# Minibinder design against translation initiation factor IF-3

Target, IF-3: MITNEQIRATEVLLTGVNGENLGVVPTKEALQMAKSLKVDLVCTSLMSSPPPCKLAGKGASKMEKNKAQQQERKASTGTKLKEIRLTSLIEEHDYDTKKRQAERILTAGNDVQLTVLVDKKKTDPAKQLVERLIRDLEHCGKQDKGIQVSGKQVIAILRAK

Starting binder: SQREYLRELMRRVFRRQFGGDAEAERELERFLFYNQYEDDDEEDNQEFMLSFLRLIRRLRRRQ

In silico complex, binder last:
Amino acid sequence: MITNEQIRATEVLLTGVNGENLGVVPTKEALQMAKSLKVDLVCTSLMSSPPPCKLAGKGASKMEKNKAQQQERKASTGTKLKEIRLTSLIEEHDYDTKKRQAERILTAGNDVQLTVLVDKKKTDPAKQLVERLIRDLEHCGKQDKGIQVSGKQVIAILRAK
Amino acid sequence: SQREYLRELMRRVFRRQFGGDAEAERELERFLFYNQYEDDDEEDNQEFMLSFLRLIRRLRRRQ
């Protein structure tokens, strides 16, 4: 099985961790993606050029184990406050991405500041979005103080449980 | 920074496949805007790359 630096081709036909078609990618860039994901770049066939390769391995399970170990170490070294910015017009897919980011921050033992930019001085939609996030993150974070509302933004701080 | 390197890498990978598609490029820049962590944490960068792969899969399904 040919993996990682053993792949000598200059380009690969790359498939992502969950089967994402990434097209033809320079091997160096594919290796950087594999490194950032903490998975292997695996050549699935040598009969084609560019060779088909996959970002593969025990990545999903391994990433979950590494995440847990990293969270334990960070909890012992102190707490940071990280900011997540949204707009009140955020679409569902982007909302889900932001919620997952906040959840990851809180489960790592860090606090999160939620900042929603007010659109056209309409503070109610921004406040409702912050309230929705607080509800959706209740399992991993606790609201520190009241929601701060201004004409330009709505801010809430969640403390890691 | 590693975060800035990853953003540039994502632009290169994305544009090879979706270059010239203005809607897709707008989606990329929106993704990069909503995923602007300031910390260059290894765990954050891993999740950032996973989110990028989800974007690619979503855009492919529209084709």

All structures here are computed, and every binding outcome is a prediction from a modeled interface, not a measurement.

## Round 1: L6F+Y34H+F52I

Binder Leu6 rests on target Ser36, Phe52 grazes Met33, and Tyr34 hydrogen-bonds to Thr87 and Lys98 while lying against Ile90 and Asp94. Predicted binding is greatly reduced. No reliable pose emerges, so the cause cannot be traced.

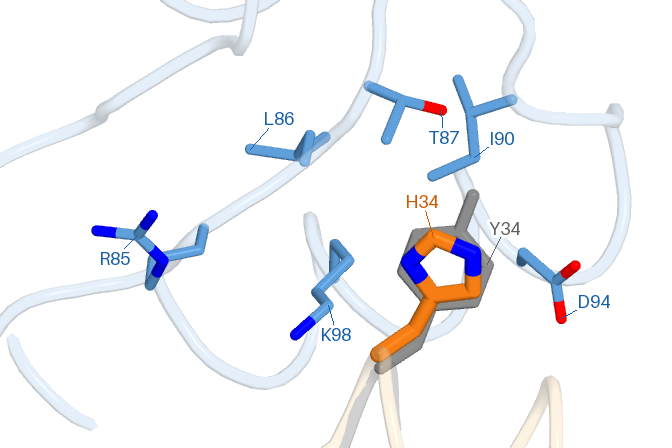
Y34H overlaid on the earlier pose near target Thr87, Ile90, Asp94 and Lys98, with the old side chain gray, the new one orange and target residues blue. Dashes in these pictures mark polar contacts in a single prediction; some don't hold up in repeat predictions, and the text doesn't count them.

## Round 2: L9Y+R12H+D39Y

Binder Leu9 sits against target Glu29, Gln32 and Met33, Arg12 pairs with Glu29, and Asp39 brushes Lys80 and Lys82. The variant is a far poorer predicted binder. Its placement is uncertain, though tyrosine might crowd the site and histidine would weaken the charge pair.

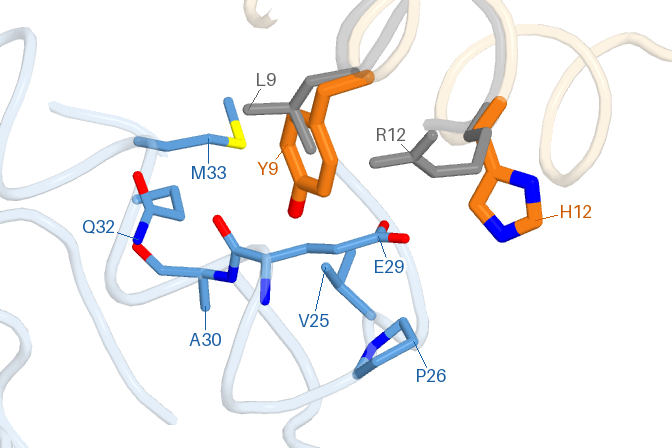
L9Y+R12H overlaid on the earlier pose near target Glu29, Gln32 and Met33.

## Round 3: L9I+V13T

Binder Leu9 contacts target Glu29, Gln32 and Met33, while Val13 only skims Val25, Glu29 and Met33. Predicted binding is improved, and this becomes the baseline. Ile9 keeps the same partners, and Thr13 nestles against target Leu22 and Met33. Together these compact, branched side chains probably fit the partly nonpolar patch more closely.

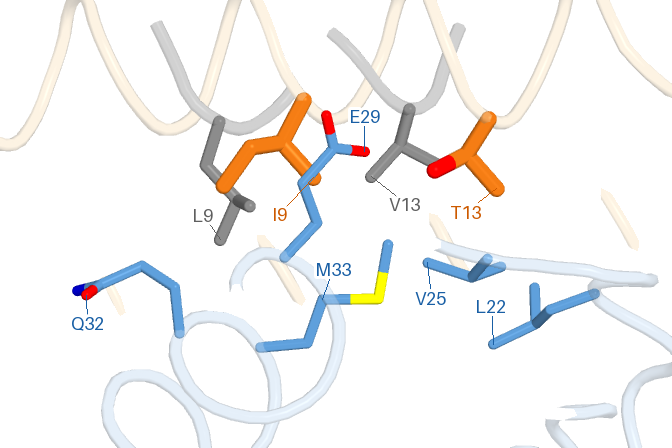
L9I+V13T beside target Leu22, Glu29, Gln32 and Met33.

## Round 4: R12A+Q46T+E47L

Binder Arg12 pairs with target Glu29, Gln46 hydrogen-bonds to the Leu37 backbone, and Glu47 leans on Arg104. The edits are predicted to destabilize the complex and are dropped. Thr46 bonds to the target's Ser36 backbone instead, Ala12 hardly reaches Glu29, and Leu47 has no lasting partner. Removing complementary charges is a likely cost.

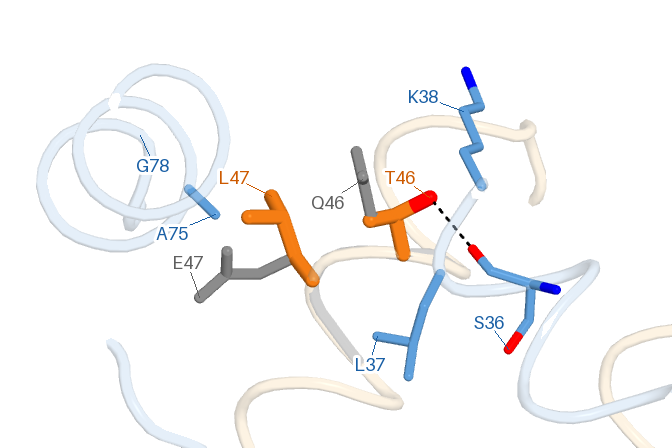
Q46T+E47L near target Ser36, Leu37 and Lys38, with the old binder overlaid on the new pose.

## Round 5: R12Y+E38S+R60K

Binder Arg12 forms a salt bridge with target Glu29, Arg60 grazes Asn21, and Glu38 has no steady partner. Predicted binding is sharply reduced. The model cannot place this binder reliably, but tyrosine's lack of a positive charge for Glu29 may contribute.

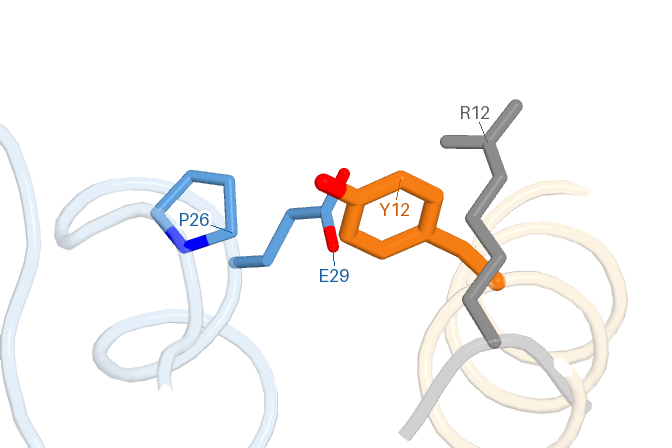
R12Y near target Pro26 and Glu29.

## Round 6: E38L+E47D+R60W

Binder Glu38 is unengaged, Glu47 lies against target Arg104, and Arg60 just reaches Asn21. This is a better predicted binder and the new baseline. Leu38 meets target Glu83, Asp47 forms salt bridges with Lys67 and Arg104, and Trp60 covers Asn21 and bonds to its backbone. The shorter acid may position its charge better, though any of the edits could help.

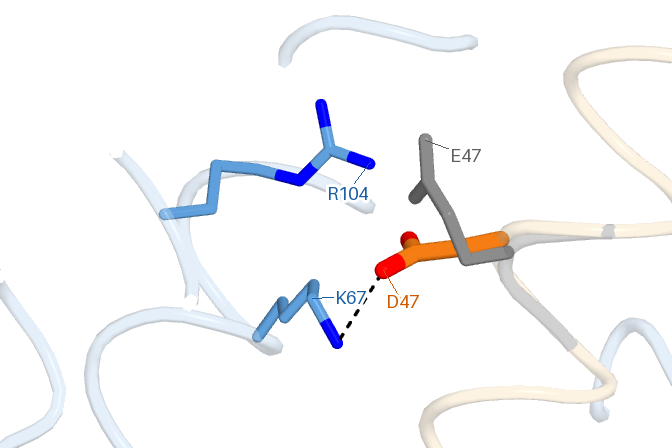
E47D with target Lys67 and Arg104.

## Round 7: Y37G+D44G

Binder Tyr37 hydrogen-bonds to target Gln101, and Asp44 pairs with Lys82. Predicted binding is essentially unchanged, so the baseline stays. The glycines give up both interactions, and binder Arg30 loses its salt bridges to target Glu91 and Asp94. The contacts do not explain why this costs so little.

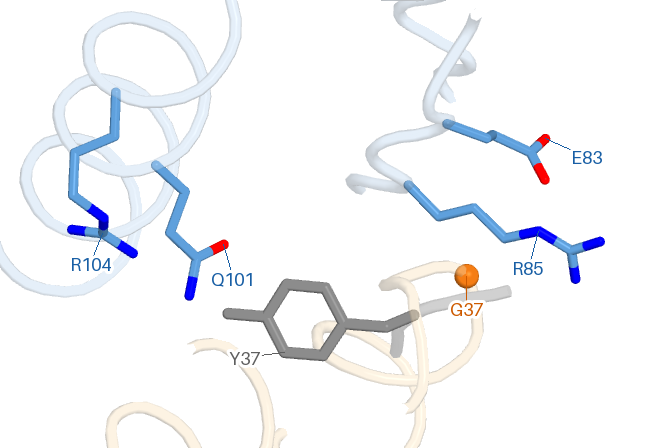
Y37G near target Glu83, Arg85, Gln101 and Arg104.

## Round 8: L6M+D41I

Binder Leu6 touches target Ser36, and Asp41 bridges Lys80 and Lys82. The pair is predicted to destabilize the complex severely. Met6 moves to target Gln32, while Ile41 settles on Arg104 and Ile105. Nonpolar contact may be a poor exchange for charge pairing with the lysines.

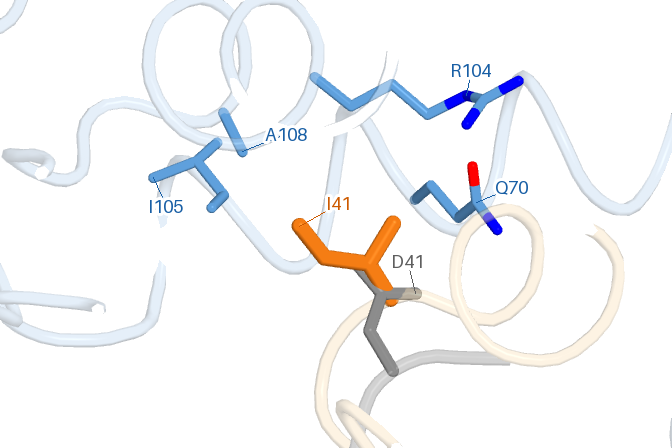
D41I near target Arg104 and Ile105, with the old binder overlaid on the new pose.

## Round 9: Y34F+Q36A+S51M

Binder Tyr34 hydrogen-bonds to target Thr87 and Lys98 amid Leu86, Ile90 and Asp94, Gln36 skims Glu83 and Arg85, and Ser51 is unengaged. Predicted binding stays about level, and the edits are not kept. Phe34 lies along target Arg85 to Thr87 and Leu117, and Met51 reaches Asp94, Thr97 and Lys98. The added packing may offset the loss of the Thr87 bond and binder Arg30's salt bridges.

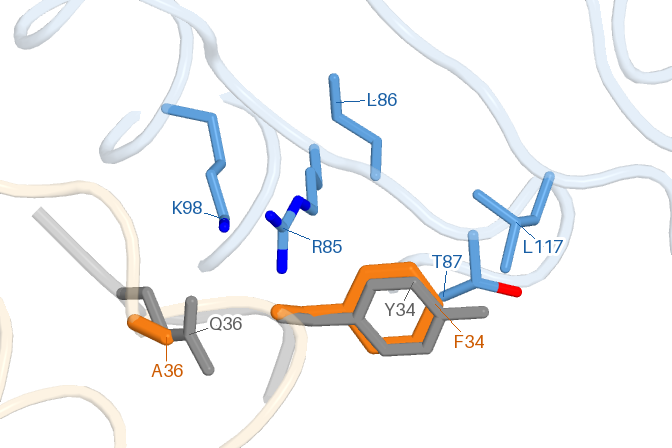
Y34F+Q36A near target Arg85, Thr87 and Leu117, with the old binder overlaid on the new pose.

## Round 10: D47P+M49L+R57T

Binder Asp47 pairs with target Lys67 and Arg104, Met49 rests on Met33 and Leu37, and Arg57 pairs with Glu20. The result is a much poorer predicted binder. Leu49 keeps its neighbors, but Pro47 and Thr57 forfeit the salt bridges. Proline probably also disturbs the binder's third helix.

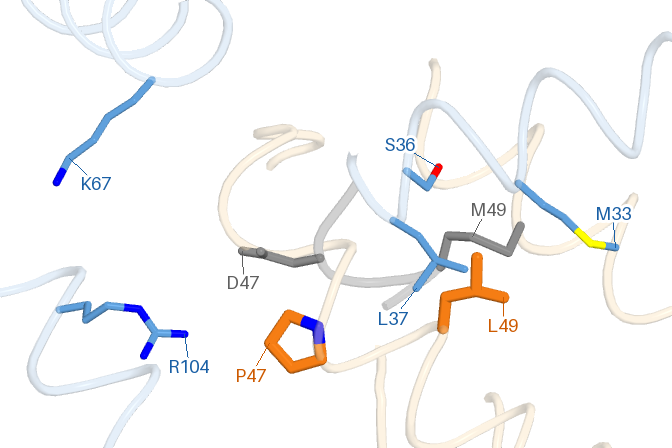
M49L+D47P near target Met33, Leu37, Lys67 and Arg104.

## Round 11: R30N+W60R

Binder Arg30 bridges target Glu91 and Asp94, and Trp60 bonds to the Asn21 backbone. Predicted binding is reduced. Arg60 preserves that bond, but Asn30 disengages, the pose shifts, and binder Phe33 leaves target Thr87 and Leu117. The lost charge pairing and packing may both matter.

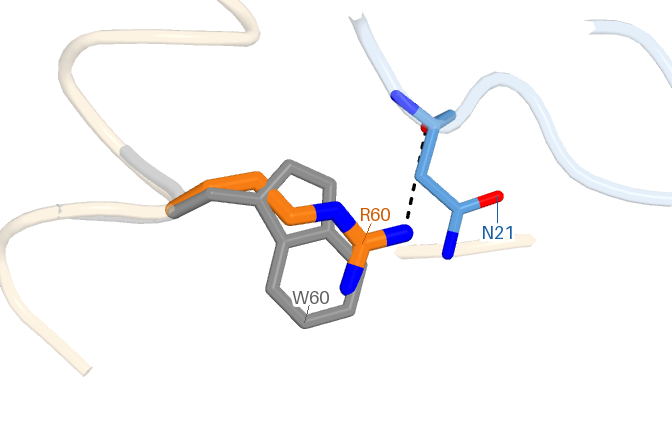
W60R at target Asn21, with the old binder overlaid on the new pose.

## Round 12: F33Y+S51M+W60H

Binder Phe33 lies on target Leu86, Thr87 and Leu117, Ser51 lacks a partner, and Trp60 covers Asn21. The edits are predicted to stabilize the complex and enter the baseline. Tyr33 hydrogen-bonds to target Arg85, Met51 fills in against Asp94, Thr97 and Lys98, and His60 retains the Asn21 backbone bond. Binder Arg30 loses its salt bridges, but Arg54 and Arg58 now engage that acidic patch. Met51 brought no net gain in round 9, so the benefit may depend on the accompanying edits.

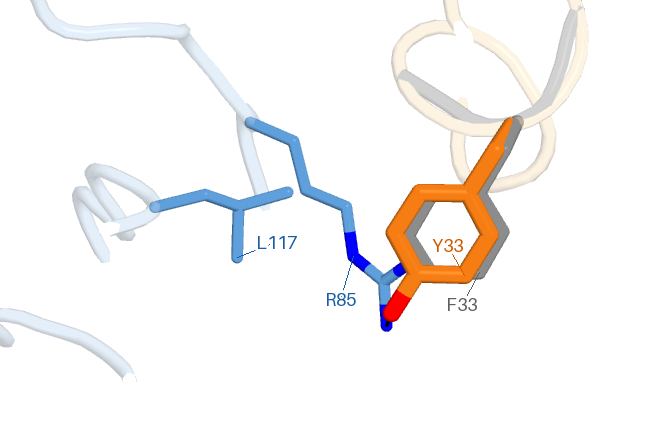
F33Y with target Arg85 and Leu117, with the old binder overlaid on the new pose.

## Round 13: Q2E+Y34F+D44G

Binder Gln2 hydrogen-bonds to target Gln32, Tyr34 rests on Thr87 and Leu117, and Asp44 now pairs with Arg104. This variant is a poorer predicted binder. Glu2 keeps its bond and Phe34 adds target Arg85 and Leu86, leaving Gly44's missing salt bridge as a plausible cause.

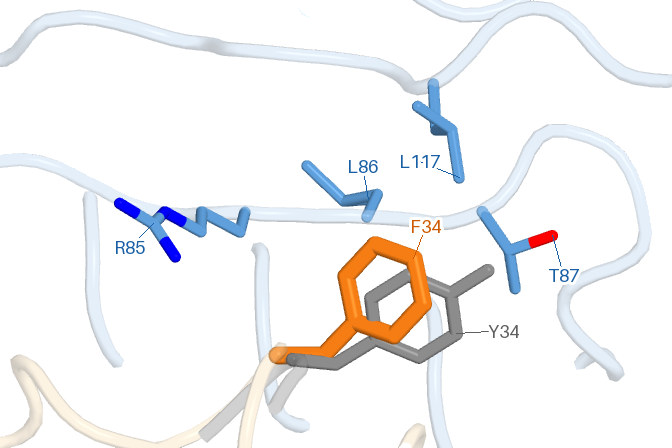
Y34F against target Arg85, Leu86, Thr87 and Leu117.

## Round 14: Y34F+D44G+N45A

Binder Tyr34 contacts target Thr87 and Leu117, Asp44 pairs with Arg104, and Asn45 brushes Ser36. Predicted binding is reduced. Phe34 again spreads along the target strand, but Gly44 scarcely meets Arg104, and binder Asp47 loses its bond to target Gln101. The binder's acidic stretch appears to loosen.

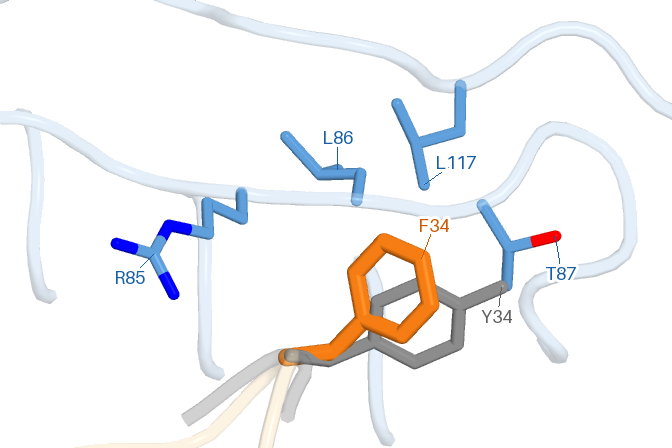
Y34F beside target Arg85, Leu86, Thr87 and Leu117.

## Round 15: R12H+D47A+R54E

Binder Arg12 pairs with target Glu29, Asp47 with Arg100 and Arg104, and Arg54 with Asp94. These edits are predicted to destabilize the complex. His12 manages a hydrogen bond to Glu29, but Ala47 and Glu54 keep only glancing contacts and the pose shifts. Lost charge complementarity is the likely reason, and Glu54 may also be repelled by target Asp94.

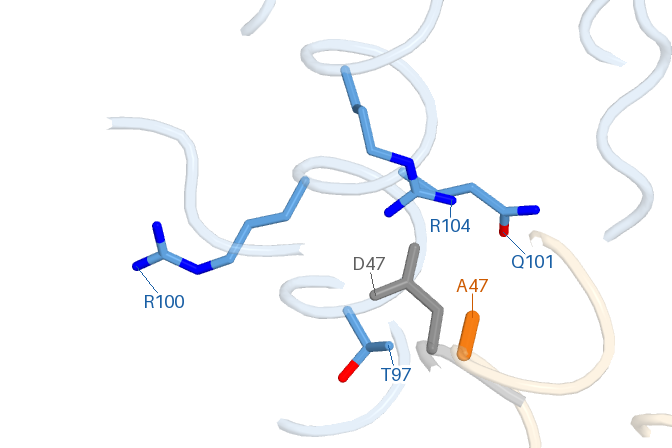
D47A near target Thr97, Arg100, Gln101 and Arg104.

## Round 16: D44G+N45A

Binder Asp44 forms a salt bridge with target Arg104, and Asn45 grazes Ser36. Predicted binding is reduced, with the Arg104 bridge gone and binder Asp39 parted from target Lys82. Round 14's decline therefore does not require Y34F. D44G is the likeliest cause in this baseline, although it was tolerated in round 7, when Asp44 paired with Lys82.

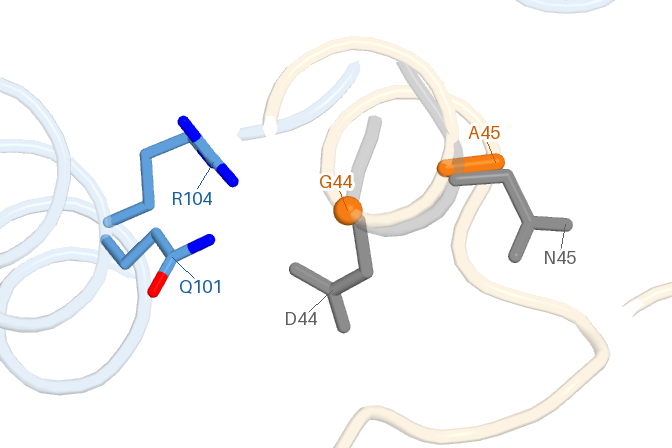
D44G+N45A near target Gln101 and Arg104.

## Round 17: I9L+D39L+R58K

Binder Ile9 sits against target Glu29, Gln32 and Met33, Asp39 pairs with Lys82, and Arg58 bridges Glu91 and Asp94. Predicted binding is greatly reduced. Leu9 keeps the same neighbors, but Leu39 disengages and Lys58 holds only Glu91. The lost salt bridges probably contribute, since arginine can span neighboring acids more readily than lysine.

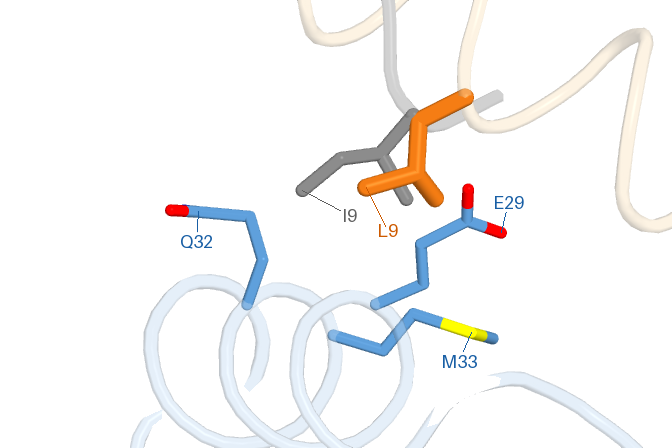
I9L against target Glu29, Gln32 and Met33.

## Round 18: Y5E+Y34F

Binder Tyr5 leans on target Gln32, and Tyr34 on Thr87 and Leu117. Predicted binding is about the same, and the baseline stands. Glu5 hydrogen-bonds to Gln32, while Phe34 keeps the ring packing and the backbone bond to target Lys98. The hydroxyl at position 34 appears dispensable.

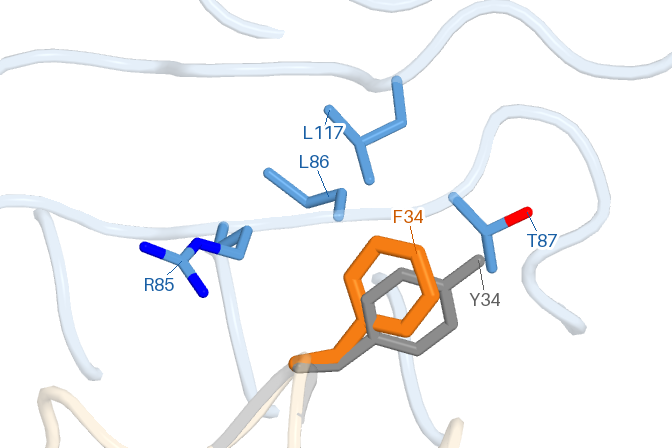
Y34F next to target Arg85, Leu86, Thr87 and Leu117.

## Final design

The round 12 design, carrying L9I+V13T+F33Y+E38L+E47D+S51M+R60H, is the best overall. It is a far better predicted binder than the start, with a confidently modeled interface.

Final sequence: SQREYLREIMRRTFRRQFGGDAEAERELERFLYYNQYLDDDEEDNQDFMLMFLRLIRRLHRRQ

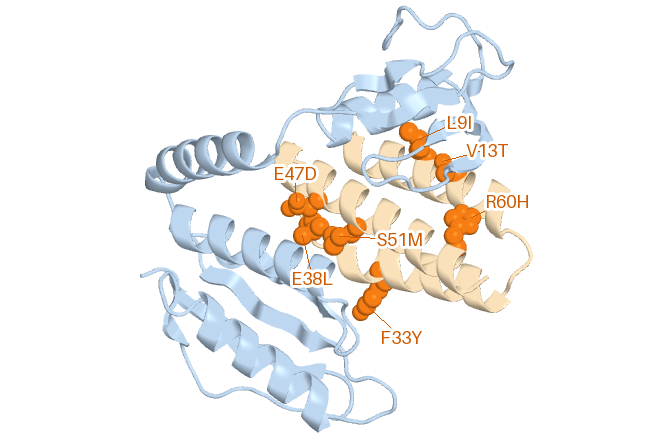
The final complex, with the target pale blue, the binder pale orange and side chains that differ from the start as orange spheres.

## What IF-3 wants from a binder

The predictions favor matching charges patch by patch. Acids at binder positions 39, 44 and 47 meet target Lys82, Arg100 and Arg104. Arginines at binder 12 and 16 meet target Glu29, and those at 54 and 58 meet Glu91 and Asp94.

They also favor close packing on target Leu22, Met33 and Leu37, supplied by binder Ile9, Thr13, Met49, Leu50, Leu53 and Ile56. Binder positions 33 and 34 suit aromatic rings near target Arg85, Thr87 and Leu117, with tyrosine at 33 and either tyrosine or phenylalanine at 34. Binder Met51 covers target Thr97 and Lys98, and position 60 can bond to the target's Asn21 backbone through several different side chains.

The models argue against replacing Arg12, stripping acids from binder positions 39, 41 and 47, or from 44 when it meets target Arg104, and putting proline in the third helix. Since every edit was tested in combination, these preferences are inferences from patterns across rounds.